The starting design was a nanobody that sat against a patch of helix and strand on the protein component of ribonuclease P from Streptococcus agalactiae serotype Ia, held mainly by CDR2 and the neighbouring framework.

Target sequence: MKKTYRVKSDKDFQMIFSRGKNVANRKFVIYYLEKEQKHFRVGISVSKKLGNAVVRNAIKRKIRHVLLSQKTALQDYDFVVIARKGVEELDYQALEKNLIHVLKIAGLI

Starting nanobody: QVQLQESGGGLVQPGGSLRLSCAASGFPIGDYLMSWVRQAPGEGREWVSSIITDYDLTYYADSVKGRFTIARDNVKNTLYLLMDSLKSDDTAVYYCAKYGQGILGYEYETYWGQGTQVTVSS

Backbone model:
């Protein structure tokens, strides 16, 4: 995923969290903020409570793959995907289903 | 009703340390974005640090990164800011803030405490 599609600074994360809206299902929380911009930007947050670096990076890779598959459908918002406890146990298909579900609740797709 | 009460401020020398506390009531802090925001004399409010949800995901302003640590105790329903290597520029009133709706989708109101003064001077 290109660098321009990433939320990078802690200040940008804070802006999304403090001014945006949030929705959740059992596996994910989405914070999102509508902005006038040409494409979406996404941050992915996986707590150390979900596992070591290998486990967390695997979760992040699966999330990125799902987001890439939805790239043309995603609204041009800033949003953050937060993985909840239990995501570390999901295979790709289950993760995809849960992430697509919460993205639809958020109106991002 | 939501209430936030800050404490732990005081006078400290440069290089010193303080721990701020924010006792929360009326909501479980683990379900919300919680933040520290500061205001120096004659300045606007400046975001300092945030912690989000039960997962202890933490975020810091560049000016405090590496020196300050935000933490929470969900049992005591208390937010903390551990401040190390304090500088004169850190002199401000420090406020605790609750932002937005929790995981269950409640209202988007922001709540503030009354603040606690931190003064860093030799």
């Amino acid at each position: 995923m290109k660098k321009t599609y990433r939320v990078k600074s802690d200040k940008d994360f804070q802006m999304i969290f403090s001014r945006g809206k949030n929705v959740a299902n059992r596996k994910f929380v989405i914070y999102y903020l509508e902005k006038e911009q040409k494409h979406f930007r996404v941050g992915i947050s996986v707590s150390k409570k979900l596992g070591n670096a290998v486990v967390r990076n695997a979760i992040k890779r699966k999330i990125r793959h799902v987001l890439l598959s939805q790239k043309t459908a995603l609204q041009d918002y800033d949003f953050v995907v937060i993985a909840r406890k239990g995501v570390e146990e999901l295979d790709y298909q289950a993760l995809e289903k849960n992430l697509i579900h919460v993205l639809k609740i958020a109106g991002l797709i | 009703q939501v209430q936030l009460q800050e404490s732990g401020g005081g006078l400290v020398q440069p290089g010193g340390s303080l721990r701020l506390s924010c006792a929360a009531s009326g909501f479980p802090i683990g379900d919300y974005l919680m933040s520290w925001v500061r205001q120096a004399p004659g300045e606007g409010r400046e975001w300092v640090s945030s912690i989000i949800t039960d997962y202890d995901l933490t975020y810091y302003a560049d000016s405090v990164k590496g020196r300050f640590t935000i933490a929470r105790d969900n049992v005591k329903n208390t937010l903390y800011l551990l401040m190390d290597s304090l500088k004169s520029d850190d002199t401000a009133v420090y406020y605790c803030a609750k932002y937005g709706q929790g995981i269950l989708g409640y209202e988007y109101e922001t709540y503030w405490g009354q603040g606690t003064q931190v003064t860093v001077s030799s």

Nothing here was measured: all structures were computed, and the effect of each swap was inferred from the predicted interface. Residues are numbered sequentially along each chain, not by an antibody scheme.

The binder's Leu33, Ile52 and Tyr59 gathered around target Phe17, while its Trp47 and Ser50 met target Gln14 and its Tyr99 rested on target Ser18. Target Asp10 took a hydrogen bond from the backbone of binder Tyr60 and formed a salt bridge with binder Lys65. Binder residues 54 to 57 reached across to the target's Ser45, Ser47, Lys49, Ile82 and Arg84.

The first design carried Gln101Arg in CDR3, and predicted binding improved. Both side chains only grazed target Asn22, so the local contacts did not explain the gain, although binder Tyr55 picked up packing against target Ile82. This became the working design.

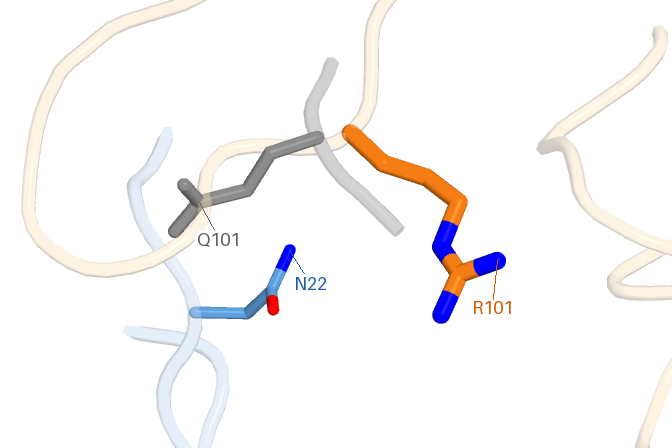
Gln101Arg beside target Asn22, with the old side chain in gray, the new one in orange and the target in blue. Only one of the repeated predictions is pictured each time, with dashes for its possible hydrogen bonds; a bond that most other predictions lack is treated as absent in the text.

With Ser35Tyr + Tyr55Met, the modelled interface deteriorated sharply. Position 35 stayed at the fringe of target Gln14. Methionine kept the backbone hydrogen bond to target Ser47 and the contact with Ile82 but gave up Val29, and binder Leu33 came away from target Ser18. A flexible chain may cover that nonpolar patch less well than a ring, though the added bulk at 35 could also have been responsible.

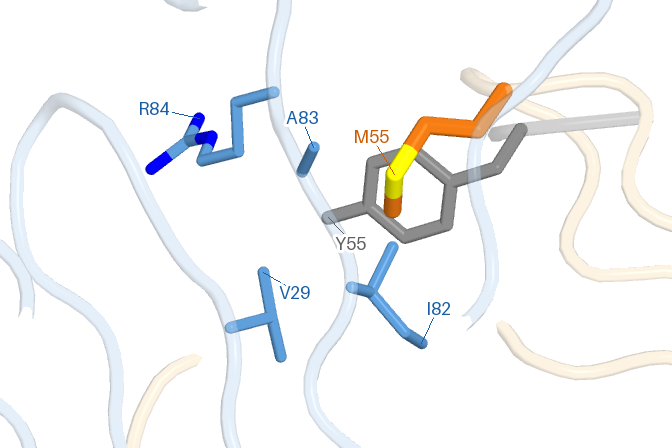
Tyr55Met among target Val29, Ile82, Ala83 and Arg84.

Leu104Asp was expected to give a much weaker binder than the working design. The leucine had merely brushed target Asn22, yet with aspartate the nanobody could not be placed reliably. So faint a contact did not account for the loss; perhaps the loop needed a nonpolar residue here, or tolerated a negative charge poorly.

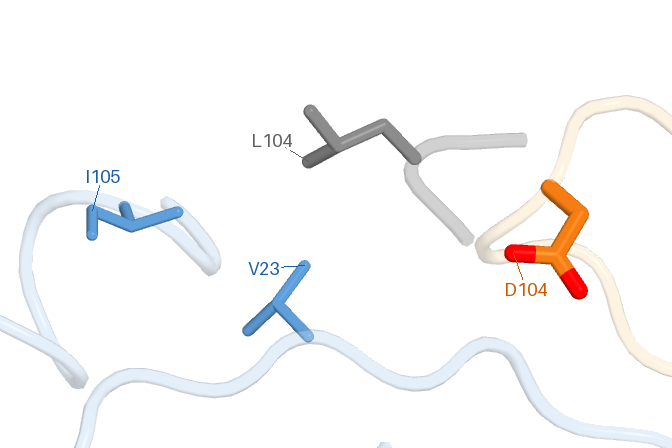
Leu104Asp laid onto the earlier design's pose, with target Val23 and Ile105.

The predicted effect of Gly105Ser + Tyr106Glu was negative. Neither CDR3 position had a lasting contact with the target before or after. Nearby, binder Ile103 and Leu104 gained packing against target Val29 and Ala24, while binder Asp56 lost its packing against target Lys49. The swaps probably acted indirectly, through the shape of the loop, and were not kept.

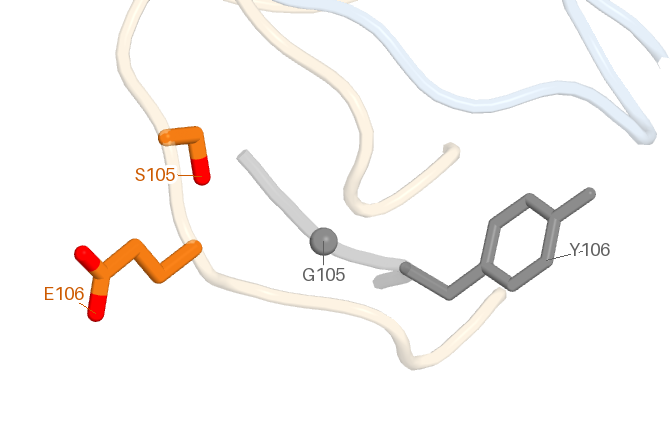
Gly105Ser + Tyr106Glu, with the old binder laid onto the new pose and no target residue close enough to draw.

Ser50Gly + Tyr55Phe, both in CDR2, made the modelled interaction weaker. Glycine removed the hydroxyl that had hydrogen-bonded to target Gln14. Phenylalanine preserved the backbone bond to target Ser47 and lay against Ile82 and Arg84 instead of Val29 and Ile82. Depriving the glutamine's amide of a partner was a plausible cost, but it could not be separated from the change at 55.

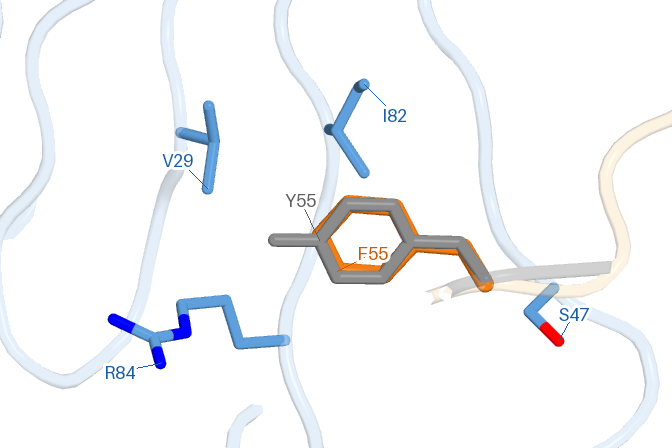
Tyr55Phe with target Val29, Ser47, Ile82 and Arg84.

For Tyr59Ile + Gly102Asn, predicted binding was reduced. Isoleucine still met target Asp10, Phe13 and Phe17, and added Gln14, but had no hydroxyl to offer Ser45. Binder Asn102 made a new hydrogen bond to the backbone of target Gly20, while CDR2 lost its backbone bond to target Ser47 and some packing against Lys49. The new CDR3 contact apparently did not repay a looser CDR2.

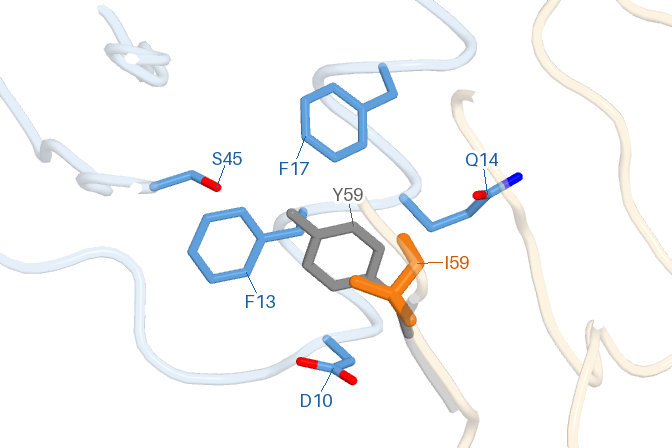
Tyr59Ile with target Asp10, Phe13, Gln14, Phe17 and Ser45.

Ile103Val shortened a CDR3 side chain by one carbon, and the predicted effect was negative. Either residue made only glancing contact with target Asn22, leaving the result unexplained. The working design still carried Gln101Arg alone.

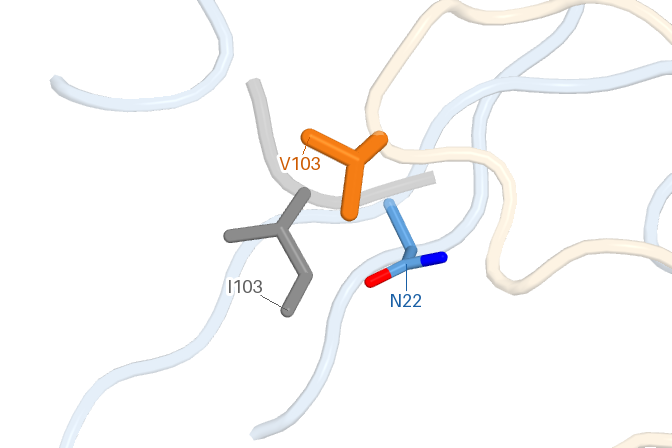
Ile103Val next to target Asn22.

The design with Tyr99Ser + Tyr108Gly was expected to be a far weaker binder. Serine lost the tyrosine's contact with target Ser18, whereas position 108 had no consistent contact in either form. The nanobody shifted, and its Ser50 lost the hydrogen bond to target Gln14. Removing two large rings may have undermined CDR3 and the seating of the whole domain.

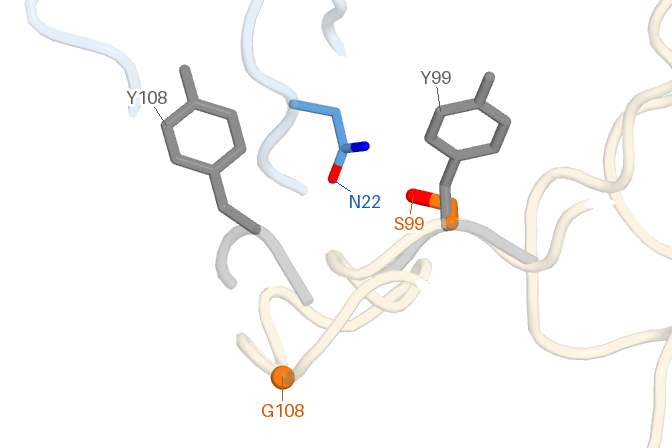
Tyr99Ser + Tyr108Gly near target Asn22, with the old binder laid onto the new pose.

Tyr55Arg + Arg101Glu + Ile103Asn greatly reduced predicted binding. No dependable arrangement of the complex emerged, so the new contacts were unknown. The swaps put a charge where a ring had covered target Val29 and Ile82, reversed the charge at 101 and made 103 polar. Any of these could have contributed.

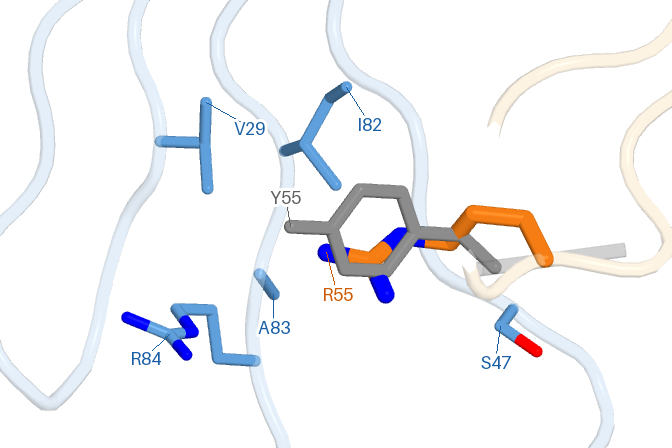
Tyr55Arg laid onto the earlier design's pose, with target Val29, Ser47, Ile82, Ala83 and Arg84.

After Tyr99Arg + Gly102Tyr, the modelled interaction became much weaker, and the binder's position was uncertain. Its Tyr99 had leaned on target Ser18, and its Gly102 had skimmed target Asn22. Arginine may have been a poor substitute for the ring, or tyrosine too bulky for a place occupied by glycine.

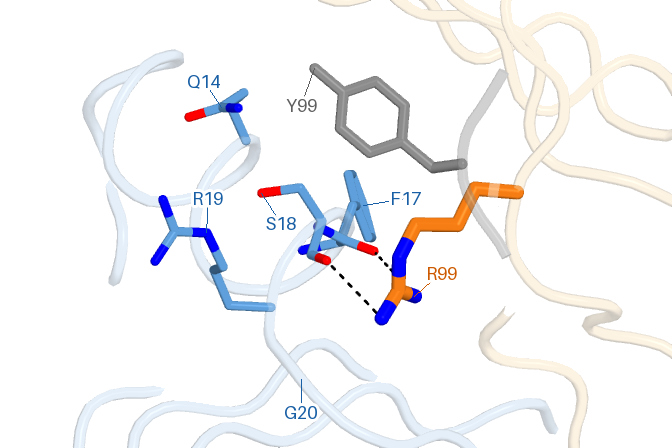
Tyr99Arg with target Gln14, Phe17, Ser18, Arg19 and Gly20.

Leu33Tyr + Ser50Gly was expected to make a stronger binder. In CDR1, tyrosine retained the leucine's contacts with target Phe17 and Ser18 and added both packing and a hydrogen bond to Gln14. Position 50 lost its own bond to that glutamine, but binder Trp47 formed one. Glycine may have made room for the larger ring while the two aromatic residues took over the serine's polar role. Some packing against target Lys11 and Lys49 was lost. Both swaps joined Gln101Arg in the working design.

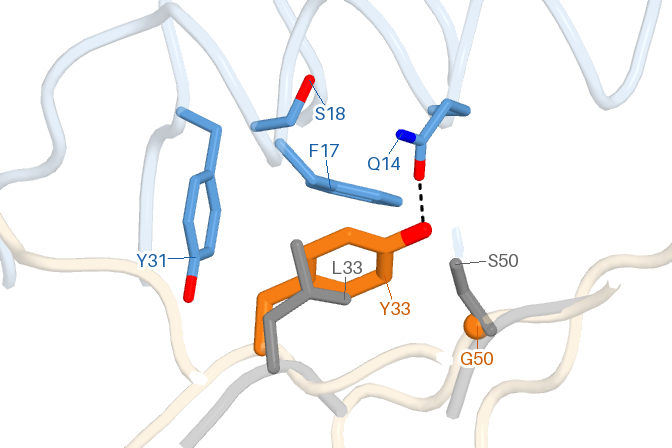
Leu33Tyr + Ser50Gly with target Gln14, Phe17, Ser18 and Tyr31.

On this background, Asp56Leu + Gly102Asp + Tyr108Arg had a negative predicted effect. Leucine replaced a salt bridge to target Lys49 with simple packing, and arginine brought a positive charge close to target Lys21, where the tyrosine had lain. Binder Asp102 hardly reached target Asn22, and the hydrogen bonds to target Ser45 and Ser47 disappeared. Poorer charge matching at the two lysines was a reasonable explanation.

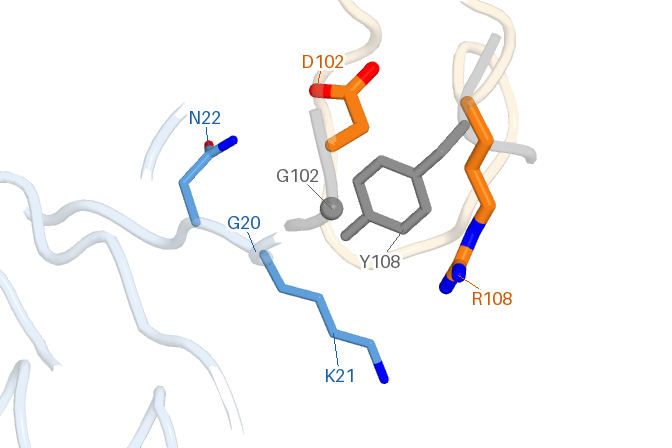
Tyr108Arg + Gly102Asp beside target Gly20, Lys21 and Asn22.

With Tyr33Phe + Ser35Asp + Tyr55Phe, the modelled interface deteriorated severely and no longer had a well-defined geometry. In the working design, binder Tyr33 had hydrogen-bonded to target Gln14, and binder Tyr55 to target Arg84. Both hydroxyls were now gone, and the aspartate may have introduced a partly buried charge near the glutamine.

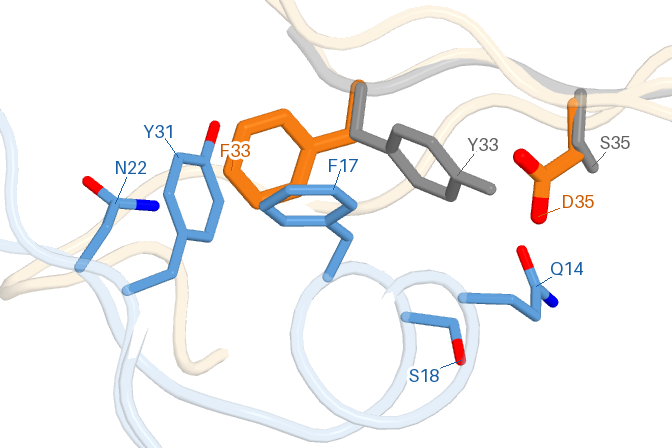
Tyr33Phe + Ser35Asp laid onto the earlier design's pose, with target Gln14, Phe17, Ser18, Asn22 and Tyr31.

Tyr33Phe by itself reduced predicted binding. The ring still lay against target Gln14, Phe17 and Ser18, but its hydrogen bond to Gln14 vanished, as did the one from binder Trp47. This swap isolated the hydroxyl, which seemed both to bond to the glutamine and to help orient it toward the tryptophan.

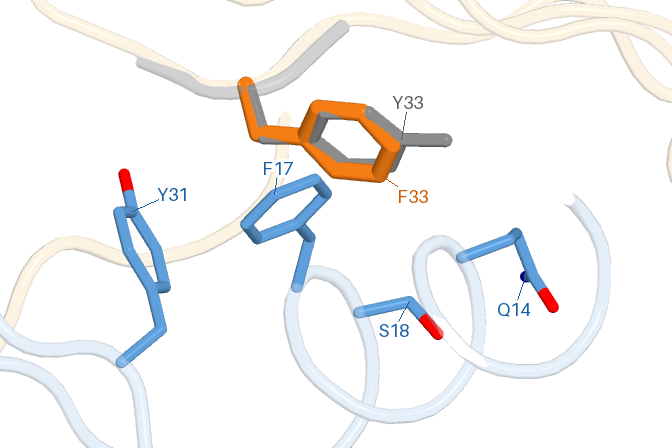
Tyr33Phe with target Gln14, Phe17, Ser18 and Tyr31.

Tyr33Leu restored the starting residue, and the predicted effect was strongly negative. Without the ring and its bond to target Gln14, the nanobody had no trustworthy placement. Leucine had been adequate alongside binder Ser50, but with Gly50 neither position could offer the glutamine a side-chain hydrogen bond. The same pairing had occurred in the Ser50Gly + Tyr55Phe design, which lost ground but kept a defined pose. Glycine therefore appeared to depend on what stood at 33.

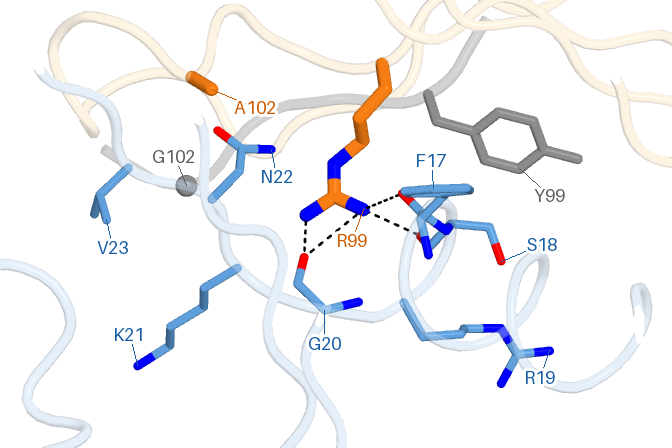
Tyr99Arg + Gly102Ala with target Phe17, Ser18, Arg19, Gly20, Lys21, Asn22 and Val23.



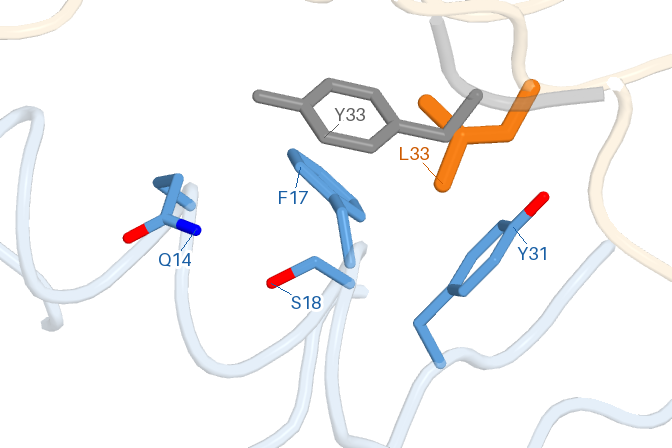
Tyr33Leu with target Gln14, Phe17, Ser18 and Tyr31.

Between those two single swaps at position 33 came Tyr99Arg + Gly102Ala + Ile103Tyr, for which the modelled interaction was far weaker and the pose unresolved. In the working design, binder Ile103 had paired backbone to backbone with target Asn22 and rested against Val23, an arrangement that larger residues at 102 and 103 might have disturbed. Every design lacking binder Tyr99 fared much worse, although none changed it alone.

Tyr59Lys was expected to yield a much weaker binder, and the complex could not be modelled with confidence. The tyrosine had spanned target Asp10, Phe13 and Phe17 while hydrogen-bonding to Ser45. Lysine could in principle pair with the aspartate, but a thin, charged chain was probably a poor cover for two phenylalanines.

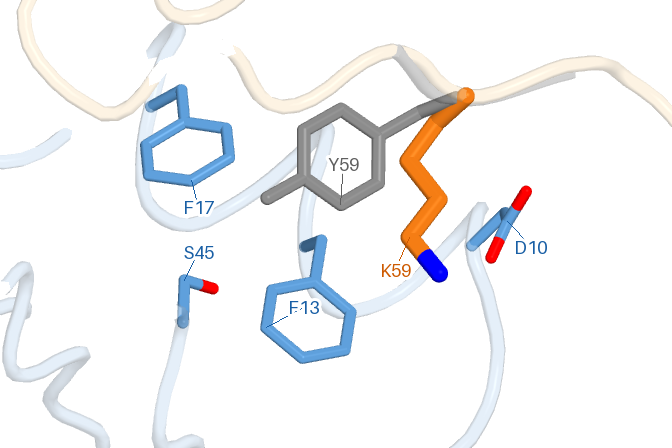
Tyr59Lys laid onto the earlier design's pose, with target Asp10, Phe13, Phe17 and Ser45.

Under Tyr33Val + Asp54Glu + Tyr59Trp, predicted binding fell steeply, leaving no reliable contacts to inspect. Both binder tyrosines flanking target Phe17 had been replaced, one by a short nonpolar residue and the other by a larger ring without the hydroxyl. Binder Asp54 had bonded to target Lys49 through its backbone, making that swap a less obvious cause, though not an excluded one.

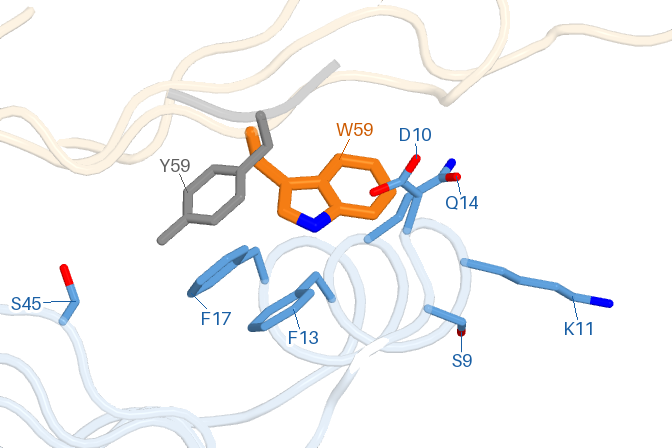
Tyr59Trp with target Ser9, Asp10, Lys11, Phe13, Gln14, Phe17 and Ser45.

With Ile52Leu + Thr53Ala + Ile103Val, the modelled interface improved, and all three swaps were kept. Leucine occupied the same site on target Phe17 and Tyr31, and position 53 still had no stable contact. Valine lay against target Lys21, giving up the isoleucine's contacts with Asn22 and Val23. Binder Asp56 replaced Tyr55 as the hydrogen-bond partner of target Ser47, and binder Tyr59 lost its bond to target Ser45. These exchanges singled out no cause, and Ile103Val alone had been unfavorable in an earlier background.

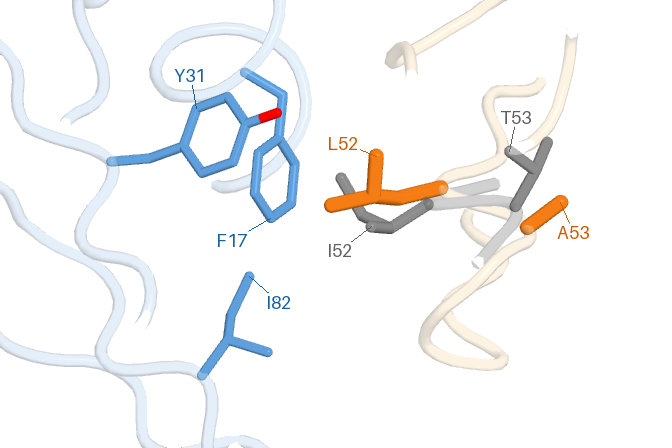
Ile52Leu + Thr53Ala with target Phe17, Tyr31 and Ile82.

This design was the best overall. It carried Leu33Tyr + Ser50Gly + Ile52Leu + Thr53Ala + Gln101Arg + Ile103Val, had a confidently modelled interface, and was expected to be a far stronger binder than the starting nanobody.

Final nanobody: QVQLQESGGGLVQPGGSLRLSCAASGFPIGDYYMSWVRQAPGEGREWVSGILADYDLTYYADSVKGRFTIARDNVKNTLYLLMDSLKSDDTAVYYCAKYGRGVLGYEYETYWGQGTQVTVSS

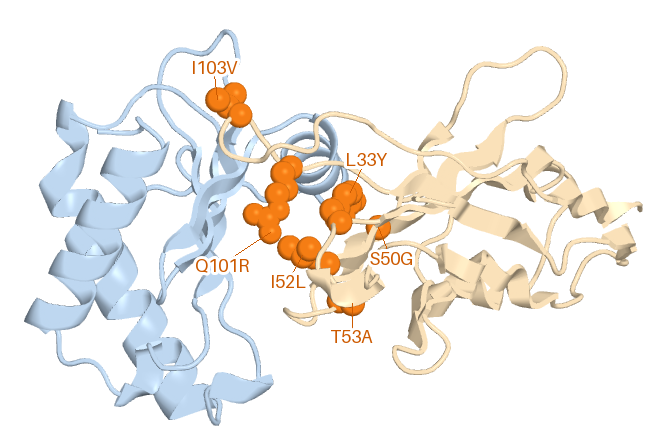
The whole final complex, with the target in pale blue, the binder in pale orange and the side chains that differ from the start as orange spheres.

The predictions favored a binder that surrounded target Phe17 with aromatic and aliphatic side chains while supplying hydrogen bonds to target Gln14. On the binder, this meant tyrosine at 33 paired with glycine at 50, tryptophan at 47, leucine or isoleucine at 52, and tyrosine at 59, where the ring's packing persisted even when its hydrogen bond did not. Around that centre, the best design kept Tyr55 and Leu57 over target Ile82, Tyr99 on target Ser18, Asp56 bonded to target Ser47, and Lys65 and the Tyr60 backbone on target Asp10. Arginine was preferred to glutamine at binder position 101, for no evident structural reason.

The predictions disfavored removing the hydroxyl at binder position 33, combining Leu33 with Gly50, and placing lysine at 59 or aspartate at 104. Less directly, combined swaps argued against replacing binder Tyr55 or Tyr99, enlarging Ser35, or setting a positive charge beside target Lys21. Even CDR3 residues that scarcely met the target could not be assumed free to change.